# Substitutions in a minibinder against RimI

The starting design is a 94-residue helical minibinder that rests its second and third helices against RimI, the ribosomal-protein-alanine acetyltransferase of Thermosynechococcus.

Target sequence: MGQLELRRPTIKDLDSIVQLDQVCLGGFWSHQGYARELENSHHTLLVVATLDQVWGCGVSWGIADELHLVLLMVHPQCRRQGLAGLLLCRLLQLGHQGGDRQWATLEVRASNEAAQRLYQHFGFELVGRRPHYYDNPPEDALILWRNHLNTPETGQELQQHWQHWRSRVEAQGWSLSDCT

Starting binder: SSEEDRRRARELYAPLEEATARAKVRVQAFLARYPGSNSPAARQGRELLRSLEEFEAALDDFPGAPARMLAEVEDLVRIFNKVMEQIDELIRAN

In silico complex, binder last:
Amino acid sequence: MGQLELRRPTIKDLDSIVQLDQVCLGGFWSHQGYARELENSHHTLLVVATLDQVWGCGVSWGIADELHLVLLMVHPQCRRQGLAGLLLCRLLQLGHQGGDRQWATLEVRASNEAAQRLYQHFGFELVGRRPHYYDNPPEDALILWRNHLNTPETGQELQQHWQHWRSRVEAQGWSLSDCT
Amino acid sequence: SSEEDRRRARELYAPLEEATARAKVRVQAFLARYPGSNSPAARQGRELLRSLEEFEAALDDFPGAPARMLAEVEDLVRIFNKVMEQIDELIRAN
């Protein structure tokens, strides 16, 4: 295992992010879509990457009292190593820090039980369903929300999650650098 | 269809962009009545202005969003209405 960085992407990462998107999501955003996300000061992009490749990417949008987790993807070859938990934890920590976000929200495929369990560990709860939200294949989305993102108790909880997920990633043999 | 969904989403965008710009003008006018104030009302006005700016950022990125666009526009409308209710209450109470 080599060195793994958790960091914000630059323009140099866009081709690798688009390749990851193709593999994980079949083309959620275009190259221009990710470039716009990089330039938007109100949006947060994080990657977990080695020198030559992005292995995971997460995107959040802060809007009023909500933090919307727009995208969370991890390369299939690196799944089950804690990278999704690491990205999710850091995105929630960044959303917590301003004190302005009461809620975190997301959508997930109804069939994606692994992701649903991950979100439940972070305190997300099922609040709704959007019929036929996804394509290829067609599938409902579950809507999950987390309350109390802006409390000191949540800050302590997220720090405990961070220690856990960092340890899990490093136990796989990665040397993790947190550059966020 | 996917094209019909995108057309309907664009029909919601333009009014939402215009309404957001008008809401910013209202909050800026409110804040101009309280220059340099740290009162709860002035702080809430600045927070609402920030929320409108964040809303604009989401709208600017929306054309690059995936085919599930209509459901996301409805979510943006919900958030906008929540912010508008807070603006209306702030102005009414002060």

Binder helix 2 lies across the target's strand residues W61 to I63 and the nearby H42 and H43, and reaches D100 and R101. Binder helix 3 runs from the target's aromatic loop residues F28, Y133 and Y134 to its acidic D65 and E66.

All structures and binding changes here are computational predictions, not measurements. Each round is compared with its parent, the best design up to that point.

## Helix 2 and the connecting loop

Round 1 makes S51D+G64S, which is predicted to be very harmful. In the parent, binder S51 rests against target A64, and binder G64, in the loop between the helices, grazes target W29. The variant has no reliable docked structure, so neither substitution can be singled out.

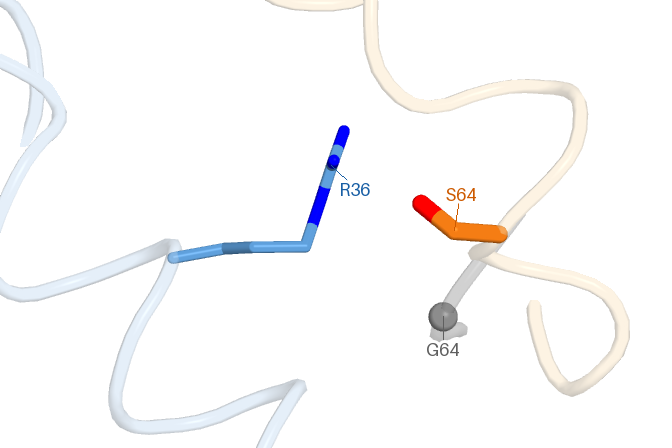
G64S overlaid on the parent's pose near target R36, with the old side chain in gray, the new one in orange and target residues in blue. Each close-up shows one of several predicted models, with close polar atoms joined by dashes; the description keeps to bonds found in a majority of the models.

Round 2 tries E54L, and the predicted effect is severely harmful. Binder E54 lies against target H42, G62 and I63, hydrogen-bonds to the backbone of A64 and forms a salt bridge with R101. Leucine can supply neither polar interaction, which may be why the variant cannot be placed with confidence.

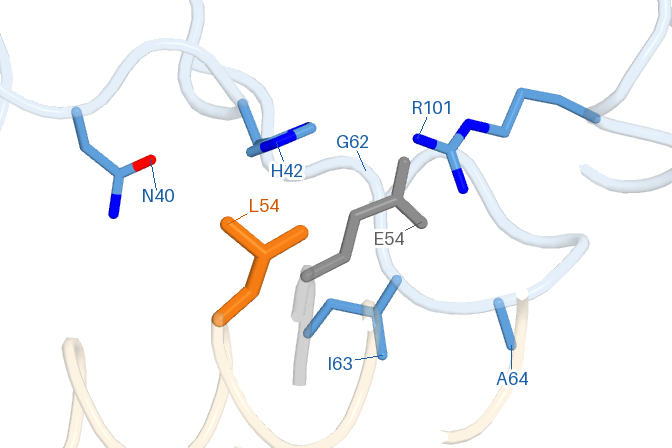
E54L among target N40, H42, G62, I63, A64 and R101.

In round 3, A65V+L76Q is predicted to do great harm. Binder A65 only brushes target W29, as binder L76 does target I63. Such light contacts do not explain why the variant lacks a dependable pose.

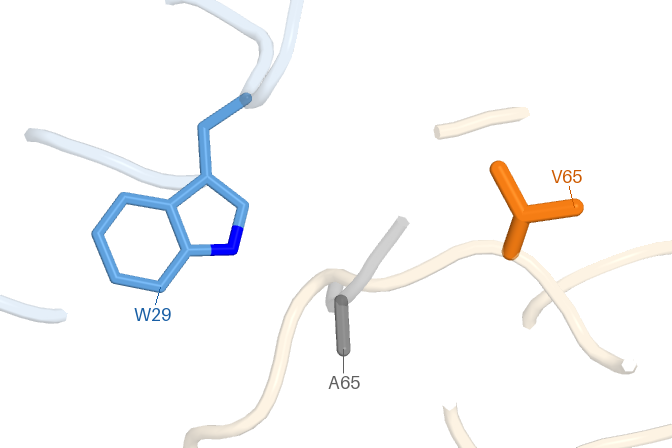
A65V overlaid on the parent's pose beside target W29.

Round 4 makes E54V, also strongly harmful in the prediction. No convincing complex emerges. Valine, like leucine, offers no partner for the target's A64 backbone or R101, suggesting that hydrophobic packing alone is not enough at binder position 54.

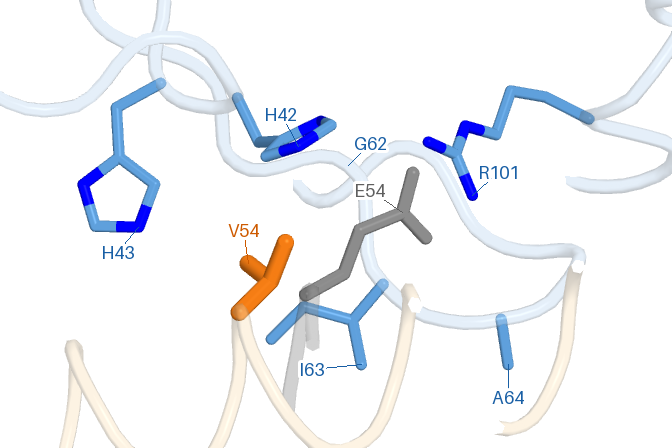
E54V with target H42, H43, G62, I63, A64 and R101.

F55W, in round 5, is predicted to be very harmful. The binder's phenylalanine leans on target I63, and with tryptophan the docking becomes uncertain. The larger ring may not fit the available space.

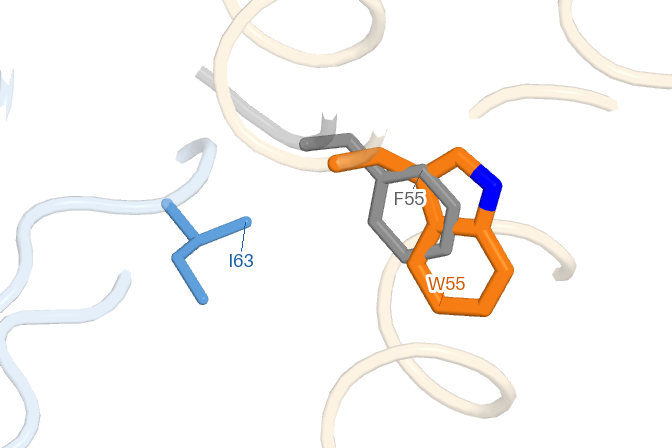
F55W superimposed on the parent's pose next to target I63.

Round 6 combines A57Q+R78W, with a markedly harmful predicted result. Binder A57 touches target H42 and hydrogen-bonds through its backbone to N40, while binder R78, on helix 3, pairs with target E66 and lies against W145. The variant has no trustworthy pose. Crowding at position 57 or loss of the charge at 78 could each contribute.

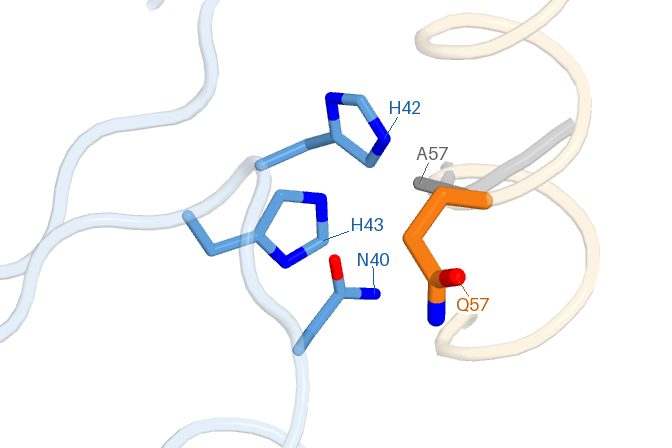
A57Q overlaid on the parent's pose with target N40, H42 and H43.

## The ends of the helix 2 contact surface

Round 7 makes D61S, which is predicted to be very helpful. Binder D61 has a salt bridge to target R36, hydrogen bonds to N40 and H43, and packing against H43 and W61, but it also sits near the negative E37. Serine keeps the contact with target W61, gives up the others and hydrogen-bonds to E37. Replacing charge repulsion with a hydrogen bond plausibly outweighs those losses. The D61S variant becomes the parent.

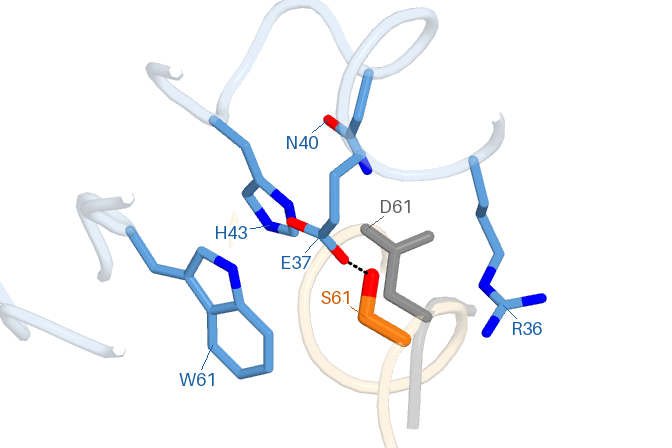
D61S surrounded by target R36, E37, N40, H43 and W61.

Round 8 adds E47R+F62L, a helpful pair by prediction. Neither old residue holds a steady target contact in this parent. Binder R47 now just reaches target D100, and binder L62 skims target W61. Elsewhere, binder A67 settles against target Y133 and binder L76 against target I63. The gain could reflect a better charge match or a small shift in seating, and both substitutions carry forward.

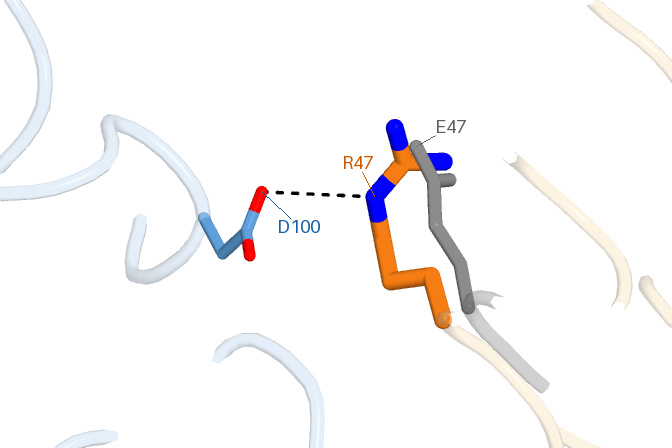
E47R beside target D100.

## Helix 3 and the central strand contacts

For round 9, R68K+R78A is predicted to be highly harmful. Binder R68 nestles among target F28, Y133 and Y134, and binder R78 engages target E66 and W145. Lysine keeps the charge but lacks the flat guanidinium group that suits aromatic rings, while alanine loses both charge and reach. Either could account for the lack of a credible complex.

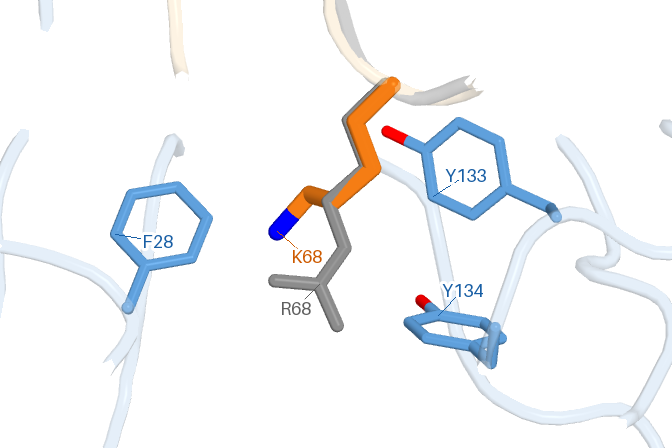
R68K overlaid on the parent's pose among target F28, Y133 and Y134.

Round 10 brings F55I+E72T, and its predicted effect is helpful. Binder I55 touches target I63 more lightly than the phenylalanine does. Binder E72 sits near the similarly charged target E107, whereas T72 is neutral and grazes target W61. Relief of repulsion is a reasonable explanation, though the substitutions are not tested apart. Both join the parent.

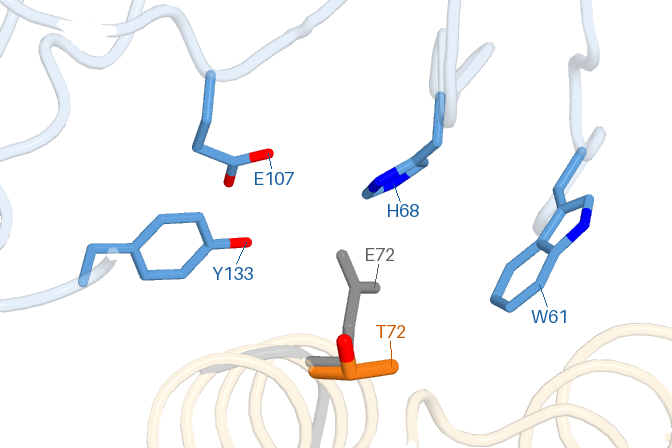
E72T with target W61, H68, E107 and Y133.

In round 11, E54T+A67W is predicted to be harmful. Binder T54 preserves the glutamate's packing and its hydrogen bond to the target A64 backbone, but loses the salt bridge to R101. Binder W67 extends from target Y133 to Y134 and D135, hydrogen-bonding to the latter, and binder A58 gains contact with target I63. The lost salt bridge may outweigh these additions, or the tryptophan may carry its own cost.

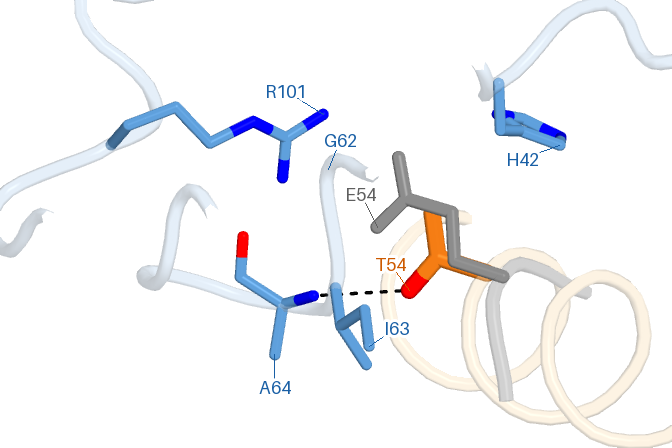
E54T among target H42, G62, I63, A64 and R101.

## The rim of the interface

Round 12 tests A57H, predicted to be harmless, with no real gain. Binder A57 rests on target H42 and H43 in this parent, and histidine rests on N40 and H42 instead. This looks like an even trade, and the parent keeps alanine.

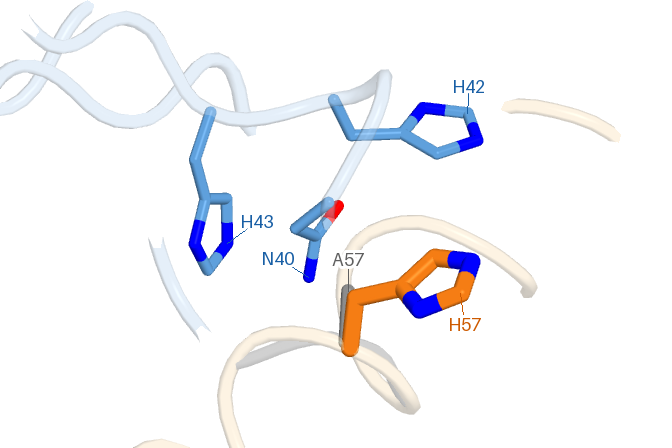
A57H beside target N40, H42 and H43.

R47K+A67G, in round 13, comes out about neutral in the prediction. Binder R47 lies against target D100 in this parent, and lysine keeps that contact while adding a salt bridge. Glycine at binder position 67 retains only a faint touch on target Y133. The effects may cancel or may both be small, and neither substitution is kept.

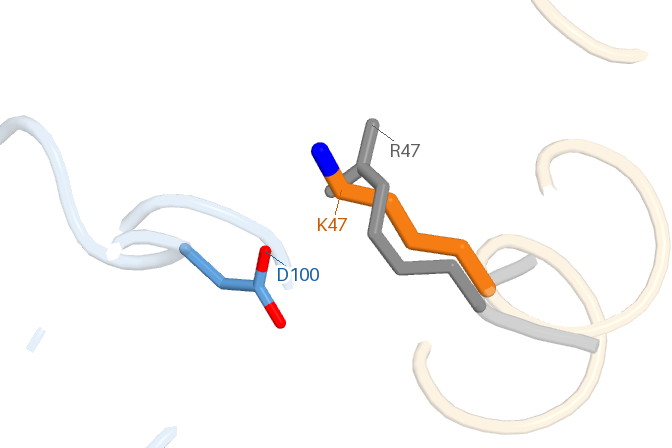
R47K next to target D100.

## Around target W61, I63 and E66

Round 14 introduces R78D+I79E, which is predicted to be severely harmful. In the parent, binder R78 forms a salt bridge with target E66 and contacts W145, while binder I79 covers target I63 and E66. The new carboxylates would face an acidic patch, and repulsion is a likely reason that no reliable pose is found.

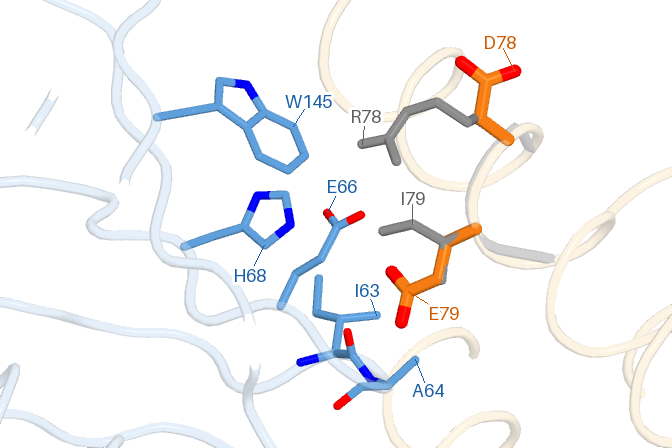
R78D+I79E overlaid on the parent's pose with target I63, A64, E66, H68 and W145.

Round 15 makes T72V+L76M, a harmless change that leaves predicted binding about level. Binder V72 sits more fully against target W61 than threonine does, M76 maintains the leucine's contact with target I63, and binder D75 picks up target H68. The extra packing brings no evident benefit, so the parent stands.

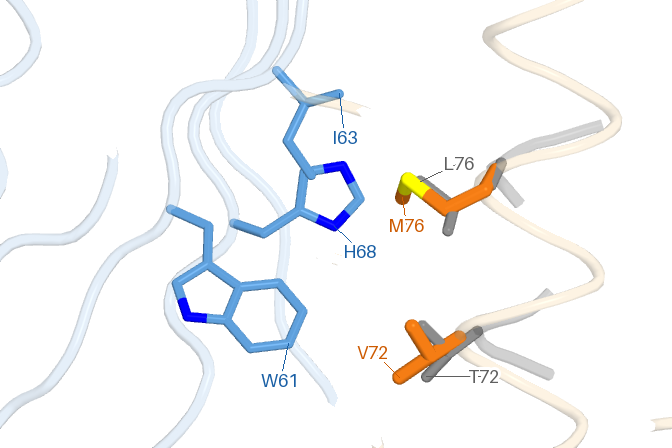
T72V+L76M with target W61, I63 and H68.

With S61L in round 16, the predicted effect is harmful. Leucine spreads across target R36, E37, H43 and W61 but loses the serine's hydrogen bond to E37, and binder A67 comes away from target Y133. Together with the aspartate result, this suggests that the largely polar site prefers a small, uncharged hydrogen-bonding residue.

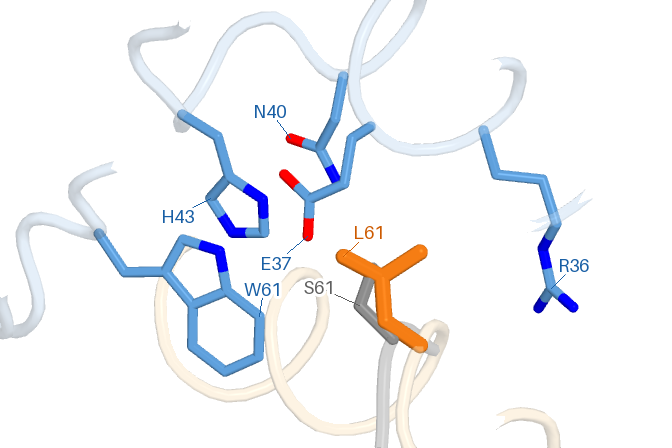
S61L surrounded by target R36, E37, N40, H43 and W61.

Round 17 tries R78E+I79Q, predicted to be very harmful. The variant cannot be docked with any certainty. Binder position 78 again turns negative opposite target E66, and position 79 loses the hydrophobic side chain that meets target I63. Since glutamine is neutral, an acid at 79 is evidently not required for harm on the scale of round 14.

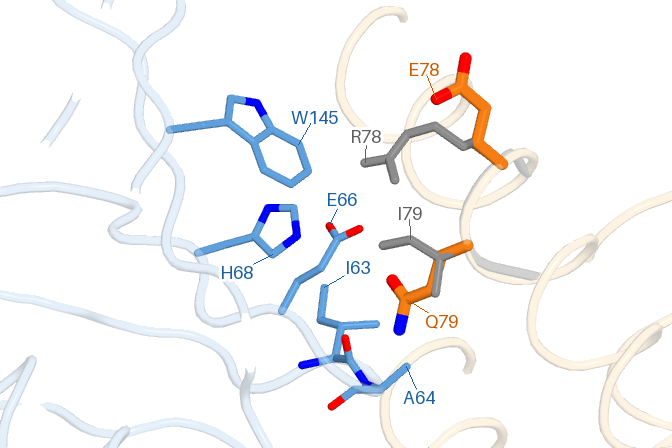
R78E+I79Q superimposed on the parent's pose with target I63, A64, E66, H68 and W145.

In round 18, A71M+L76I is predicted to be harmful. Binder M71 meets target R130 and Y133 just as alanine does, while I76 loses the leucine's hold on target I63. Binder P66 and M69 gain contact with target F28, and M69 also with W61, but binder A67 leaves target Y133. Helix 3 may be reseated less favorably, through either substitution, and neither is kept.

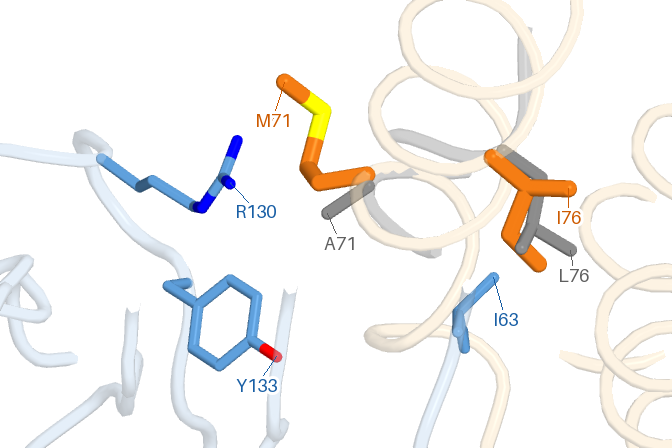
A71M+L76I with target I63, R130 and Y133.

## The interface as a whole

The best design is the one from round 10, carrying E47R+F55I+D61S+F62L+E72T. It is predicted to bind far better than the start, and its interface is modelled with confidence.

Final binder: SSEEDRRRARELYAPLEEATARAKVRVQAFLARYPGSNSPAARQGRRLLRSLEEIEAALDSLPGAPARMLATVEDLVRIFNKVMEQIDELIRAN

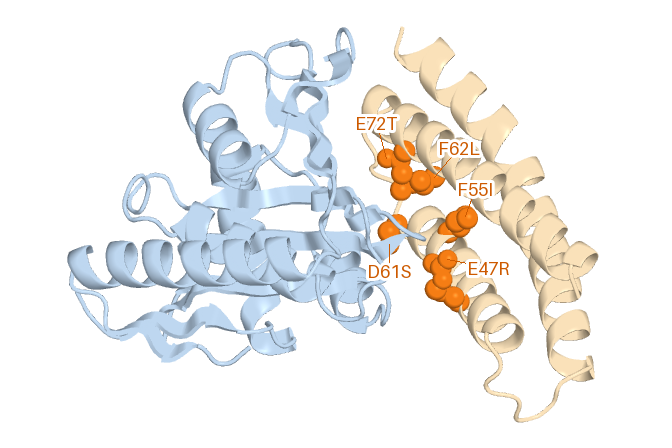
The whole final complex, with the target in pale blue, the binder in pale orange and side chains that differ from the start as orange spheres.

On binder helix 2, the predictions favor glutamate at 54, where it reaches both the target's A64 backbone and R101, and a small, neutral, polar residue at 61 beside target E37 and W61. These preferences are the clearest because single substitutions support them. Binder position 57 accepts alanine or histidine, and either arginine or lysine appears acceptable at 47, facing target D100.

On binder helix 3, the evidence comes from paired substitutions and is less specific. It favors arginine at 68 against the target's aromatic loops, arginine at 78 against target E66 and W145, and a neutral threonine or valine at 72. Target I63 appears best served by leucine or methionine at binder position 76 and isoleucine at 79.

The predictions argue against acids near target E37, E66 or E107, and against leucine or valine at binder position 54, tryptophan at 55 and leucine at 61. Added contact alone does not reliably improve predicted binding, and the favored designs match local charge while preserving the polar anchors.